Researcher: The target is RihA, the pyrimidine-specific ribonucleoside hydrolase, from the PVC group.
Target sequence: MPVKLIIDSDPGIGDAVAVALAVLDPEIELLAITGVAGRVSGDQATRNLHGVLSVLDPSRWPRIGCGEGPAFFWPPEPGSIEPVLLHGPQGVGELDVPNTGLHQKHDSCKVMCEIVRAHPQEVTILTLGPLTNLERAAELWPEFWESVHDVVCLGGALNGPGDVTAAAEFNIFADPEAAHAFLRSAVTKTLIPLEVARHLQLSFEQYTRLNNDKYSRVGQLLERTLPFALRSHRQHLGKEVLWMPEIAALASISQSRSFERETMAVDVELQGQLTRGMTIADRRPTSQWRRNTDVATRYDVRSVLDWMTRLLARG
Starting binder, the first parent: MEVELTKDQIEVVKAMRDAKRRGYPGKFDYYLAKFKYLTGNSPEKIEGVLESLAADDFTLIKLKQ

Predicted structure:
């Protein structure tokens, strides 16, 4: 049985490719893509998701949820890189995103509640951005957390540095109160932290072996996104590879046998001057914290890369 | 006293209001810092918005066109 999936996203380039993989993967039934404010505004996230689907034009379109609010990231946090430099002016590289809005705008949190209510305890939610929409869905419908099958969250940094601050990973930092609500909830949770997700990497040479058919829908999407990301990673991060954490997070669902996990007690710092948004695992033998989440610790990177390559060749 | 804000500045004020109503002081402080940045640390705009938030009365905040 394919996994019934909602992808909640503030698209970036990696998010766009993850959506393409979800459309192509026969193990996934993509029910919705929901925009959230984060690396881009909620409105821009929604337009980007619609633009990606327009290029892919799948036989059955997932529902599109509309995000709200301003882009989170604001300069000047020394040592952080503005999302526009890594992902382009609209957040999806050189992909042309229409300026026109959707005729009907349905809030992301309402779309989530409607789909989960229609499929109680059957829906997986993959979050690639801040957790704002999930907290809102739980406020709108108190049984939301218990009615979701599970949540896979790309976020946090447990065994490595943050990326937006020295301590904090962007998705948690952008809305630590929503992350805290998520971590305290009873929903079955998996966390894919930054330092683990970043092991999935793509060189330029590997990119040239992906779908390079400029007349295919997938080939066109890849050509307008991945070369920009490869250039921006080299220019702004000094890396000769593209990190693909969003794709690793999706793979944890459809290629779950490739991933190892450990149940941990995890929480989020809400206040500290240096530590707001820090994800903290209590590993003390005397801990009284509830062990509340499965944390991905490693995965077979080669197998995930092969899976990605095979799927993208099919579009 | 009236203050004129851009559309982007008003969106940050709405986020501050939401954080205040939900009892999220860390989020409130974050958006207040963002508002100070976007307004060039304007004392008039900061004071006017804080007064409007305290009174829960936004009739004196105008959209700059």
Every structure and every binding result discussed here is a computer prediction, not a measurement.

Researcher: Start with Y24->S, in the loop between the binder's first two helices. What does that mutation do?

Modeller: Y24->S is predicted to weaken binding, so the starting design stays the parent. In the parent, the binder's Y24 hydrogen-bonds to the target's E135 and lies against E135 and E177. The model can't place the mutant confidently, so there are no reliable new contacts to read. A likely reason is size: serine keeps a hydroxyl but has no aromatic ring to cover those two residues.

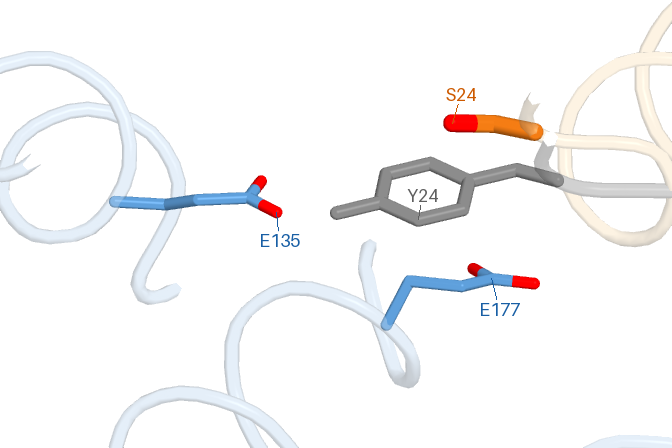
Close-up of Y24->S, with the old side chain in gray, the new one in orange and the target's E135 and E177 in blue. Each close-up shows one of several predicted models, with close polar atoms joined by dashes; the description keeps to bonds found in a majority of the models.

Researcher: Next is Y30->M, on helix 2. The parent's tyrosine packs against the target's F72. How does methionine compare?

Modeller: Predicted binding is greatly improved, and the Y30->M mutant becomes the parent. M30 still packs on F72, so that contact alone doesn't explain the gain. Elsewhere, the binder's A15 and Y31 now pack on P70 of the target. There are losses too: R22 no longer pairs with E135, and K27 no longer packs on E177. Perhaps the slimmer, flexible methionine lets the two surfaces settle together better, with the contacts near P70 outweighing those lost.

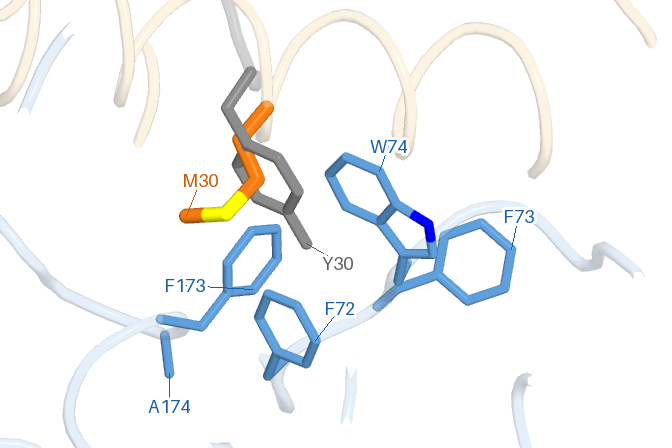
Close-up of Y30->M, with the target's F72, F73, W74, F173 and A174.

Researcher: K27 is also on helix 2, and its positive charge pairs with the target's D175. What about K27->Y?

Modeller: The modelled interaction gets much weaker, and the parent is kept. Lysine forms a salt bridge with D175; the mutant has no confidently predicted placement, so nothing can be said about where the tyrosine goes. The simplest inference is electrostatic: tyrosine is neutral and can't replace lysine's charge beside an acidic residue.

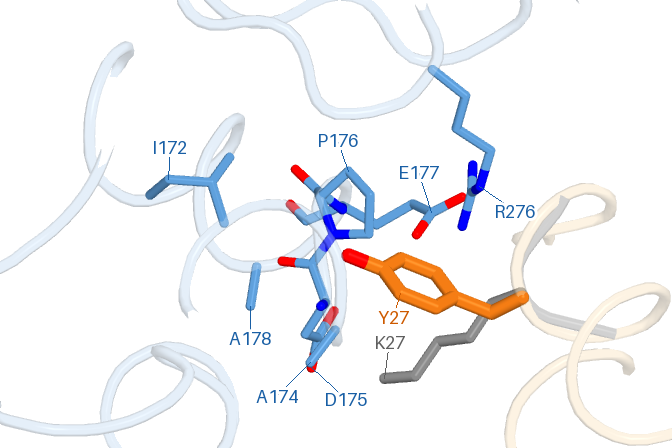
Close-up of K27->Y, the mutant laid onto the parent's pose, with the target's I172, A174, D175, P176, E177, A178 and R276.

Researcher: And D29->E, two positions along the same helix? It lengthens the side chain but keeps the negative charge.

Modeller: Predicted binding is essentially unchanged, so the parent stays. Neither D29 nor E29 makes a lasting contact with the target. That probably accounts for the result: the mutation keeps the charge and changes a side chain that isn't part of the modelled interface.

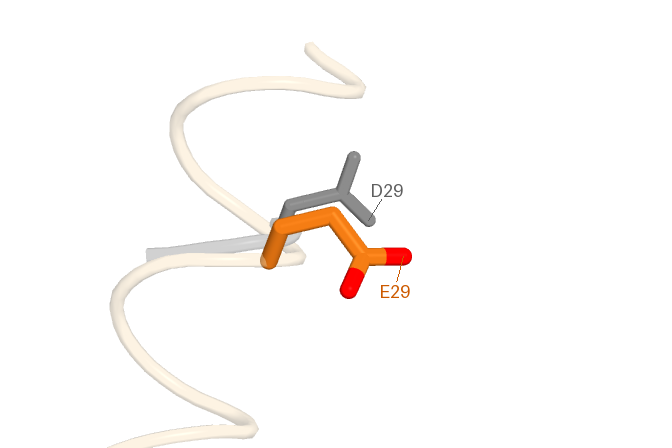
Close-up of D29->E, where no target residue is close enough to be drawn.

Researcher: Y37 sits further along helix 2, against the target's F73. What if Y37->F removes only its hydroxyl?

Modeller: Predicted affinity stays about the same, and Y37 remains in the parent. F37 packs on F73 just as Y37 does, which suggests that the aromatic ring matters more here than the hydroxyl. The mutant also shows a salt bridge between the binder's R22 and the target's E135, but no clear gain comes with it.

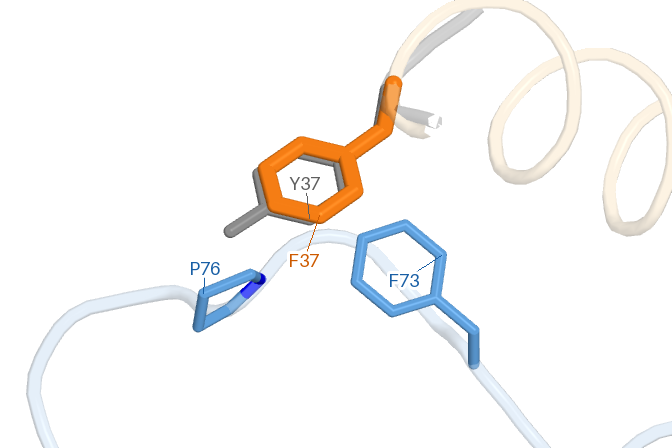
Close-up of Y37->F, with the target's F73 and P76.

Researcher: Now K34->E, on the same helix. This one reverses the charge. The parent's lysine hydrogen-bonds to the backbone of the target's A71 and packs on F73.

Modeller: There is no clear change in predicted binding, so K34 is kept. E34 still packs on F73 but loses the hydrogen bond to A71. The contacts don't show why that loss costs so little. One reading is that the charge at this position isn't essential, since reversing it makes no clear difference.

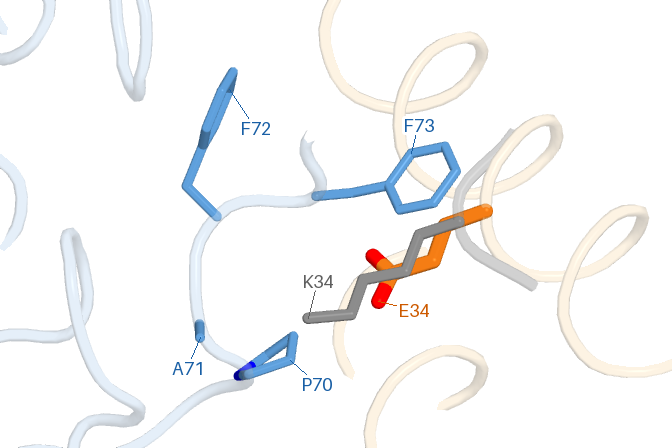
Close-up of K34->E, with the target's P70, A71, F72 and F73.

Researcher: Turn to helix 1. R22 forms a salt bridge with the target's E139, although it also sits near the positively charged R136. What does R22->Y do?

Modeller: It is predicted to weaken binding severely, and the parent keeps its arginine. The tyrosine has no confident placement in the model. Losing the positive charge probably matters most, because a neutral side chain can't form the salt bridge with E139. Relief from the nearby like charge of R136 evidently doesn't make up for it.

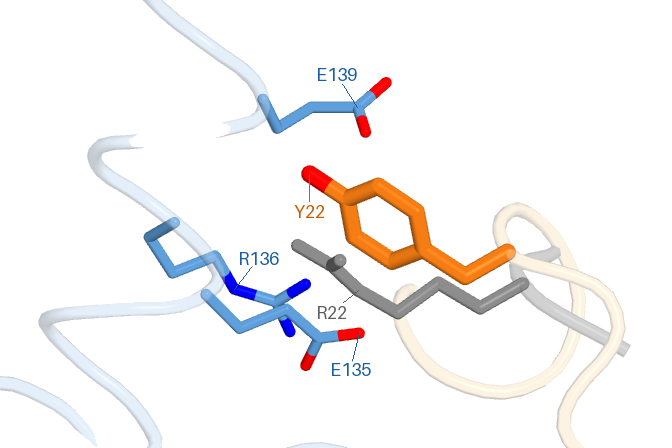
Close-up of R22->Y, with the target's E135, R136 and E139.

Researcher: Back on helix 2, A33 makes no lasting contact with the target. Does A33->L change that?

Modeller: Yes: the mutant is predicted to strengthen binding, and it becomes the parent. L33 packs on the target's F73 and P75, where alanine left the surface largely uncovered. A larger nonpolar side chain suits these nonpolar neighbours, which is a reasonable explanation for the gain.

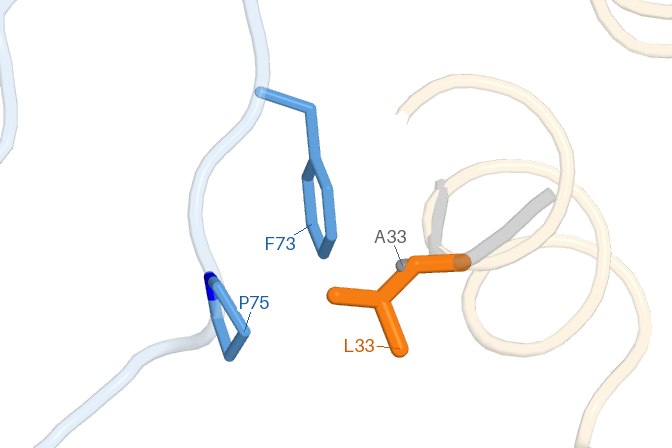
Close-up of A33->L, with the target's F73 and P75.

Researcher: Position 34 again, this time K34->Q. The charge goes, but the side chain stays polar.

Modeller: Predicted affinity increases, so Q34 is carried forward in the new parent. Glutamine keeps both of lysine's contacts, the hydrogen bond to the backbone of the target's A71 and the packing on F73. The contact pattern therefore doesn't explain the improvement. It does show that a neutral polar side chain can do the same job here without a charge.

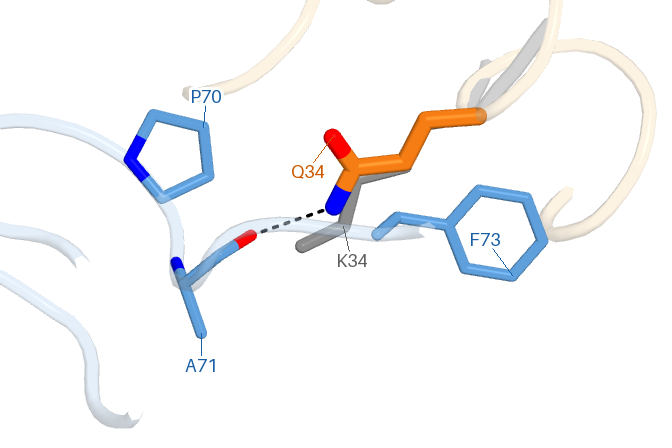
Close-up of K34->Q, with the target's P70, A71 and F73.

Researcher: What about K27->L? Lysine now packs on D175 as well as forming its salt bridge.

Modeller: Predicted binding is sharply reduced, and the parent is unchanged. As with tyrosine at this position, the model gives leucine no confident placement. Both replacements lack a positive charge, and both are predicted to be much worse, which fits the idea that pairing with the target's D175 matters here.

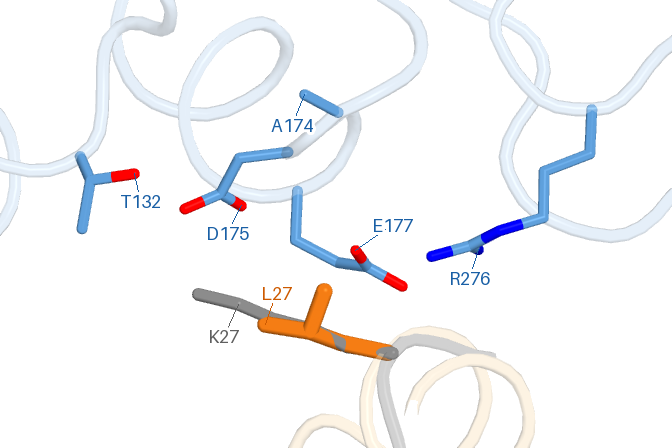
Close-up of K27->L, with the target's T132, A174, D175, E177 and R276.

Researcher: M30 now packs on both F72 and F173 of the target. Would another nonpolar side chain serve as well? Take M30->L.

Modeller: The modelled interaction becomes far weaker, so methionine stays in the parent. L30 keeps its contact with F72 but loses the one with F173. Leucine is nonpolar too, but shorter, and may not reach both aromatic residues. That one lost contact may not account for the whole drop.

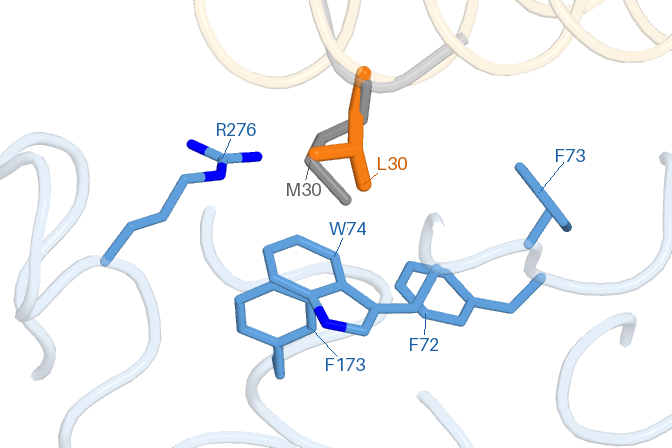
Close-up of M30->L, with the target's F72, F73, W74, F173 and R276.

Researcher: Then Q34->W, a much larger side chain among the target's aromatic residues.

Modeller: This mutant is predicted to bind less well, and the parent keeps Q34. On contacts alone, that is surprising: W34 packs on P70, A71, F72 and F73, and its side chain hydrogen-bonds to the backbone of F73. Yet the hydrogen bond to A71 is gone, and the binder's Y31 no longer packs on P70. The bulky ring may be disturbing its surroundings, though the contacts don't settle the matter.

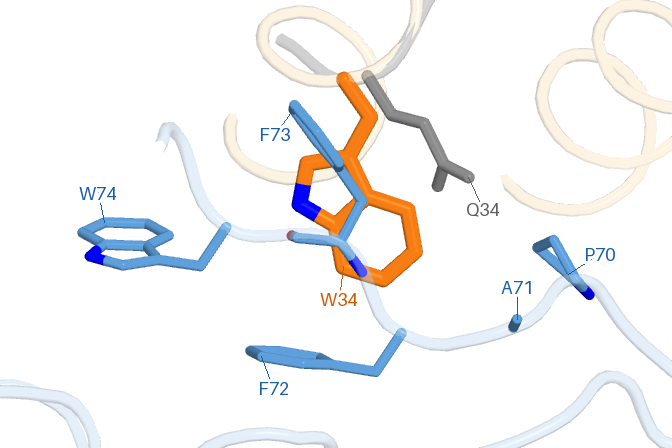
Close-up of Q34->W, with the target's P70, A71, F72, F73 and W74.

Researcher: V12, on helix 1, packs on the target's P70. What happens with V12->W?

Modeller: Predicted affinity decreases greatly, and the parent stays as it was. W12 holds on to P70 and adds a contact with F72. In exchange, A15 and Y31 both lose their packing on P70, and L33 loses P75. Tryptophan is probably too large for this spot, gaining one contact of its own while neighbouring ones disappear.

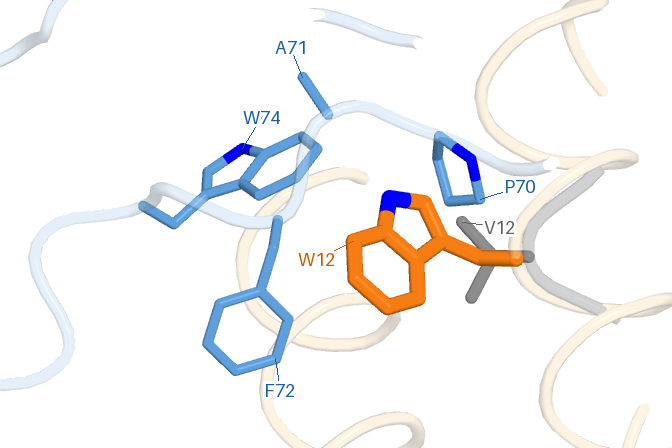
Close-up of V12->W, with the target's P70, A71, F72 and W74.

Researcher: Finally, R22->Y once more, now that the parent carries other mutations.

Modeller: The mutation is again predicted to weaken binding, though by less than in the earlier parent, and R22 is retained. Here the tyrosine can be placed, but it makes only slight contact with the target's R136 and E139. R22's salt bridge with E139 is gone, and so is the one between the binder's D18 and R136. The loss of charge remains the likeliest cause.

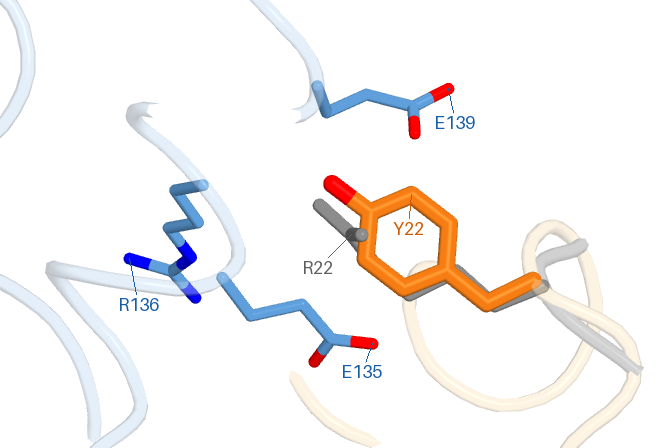
Close-up of R22->Y in the later parent, with the target's E135, R136 and E139.

Researcher: So which design comes out best overall?

Modeller: The last parent, which carries Y30->M/A33->L/K34->Q. Its predicted binding is far better than the starting design's, and its modelled interface is confident.
Final binder: MEVELTKDQIEVVKAMRDAKRRGYPGKFDMYLLQFKYLTGNSPEKIEGVLESLAADDFTLIKLKQ

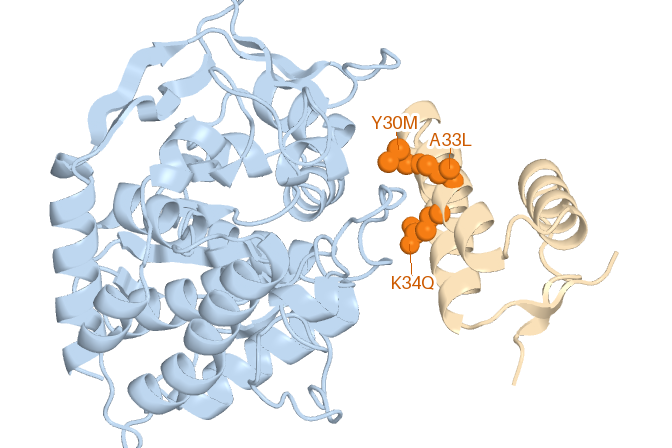
The whole final complex, with the target in pale blue, the binder in pale orange and the side chains that differ from the start as orange spheres.

Researcher: What, then, does this target want from a binder?

Modeller: The predictions favor two kinds of contact. Around the target's acidic residues, they favor positive charge: K27 beside D175, and R22 beside E139. Neutral replacements are predicted to be worse at both positions, each time they are tried. D18 pairs with the target's R136, but no mutation tests it directly. At Y24, the predictions favor tyrosine over serine near E135 and E177, without separating the ring's role from the hydrogen bond's.

Against the loop from P70 to P76, and nearby F173, they favor nonpolar side chains that fit. Methionine does better than tyrosine or leucine at position 30, and leucine better than alanine at 33. Position 37 accepts tyrosine or phenylalanine, so an aromatic ring seems sufficient. Position 34 does best with glutamine, a neutral polar side chain; lysine and glutamate are about equal to each other, and tryptophan falls below glutamine.

V12, A15 and Y31 share P70, and tryptophan at 12 is predicted to be costly. So the things to avoid are removing the positive charges at 22 and 27, and forcing in bulk at 12 or 34. Extra contacts at one residue don't guarantee better predicted binding if its neighbours lose theirs.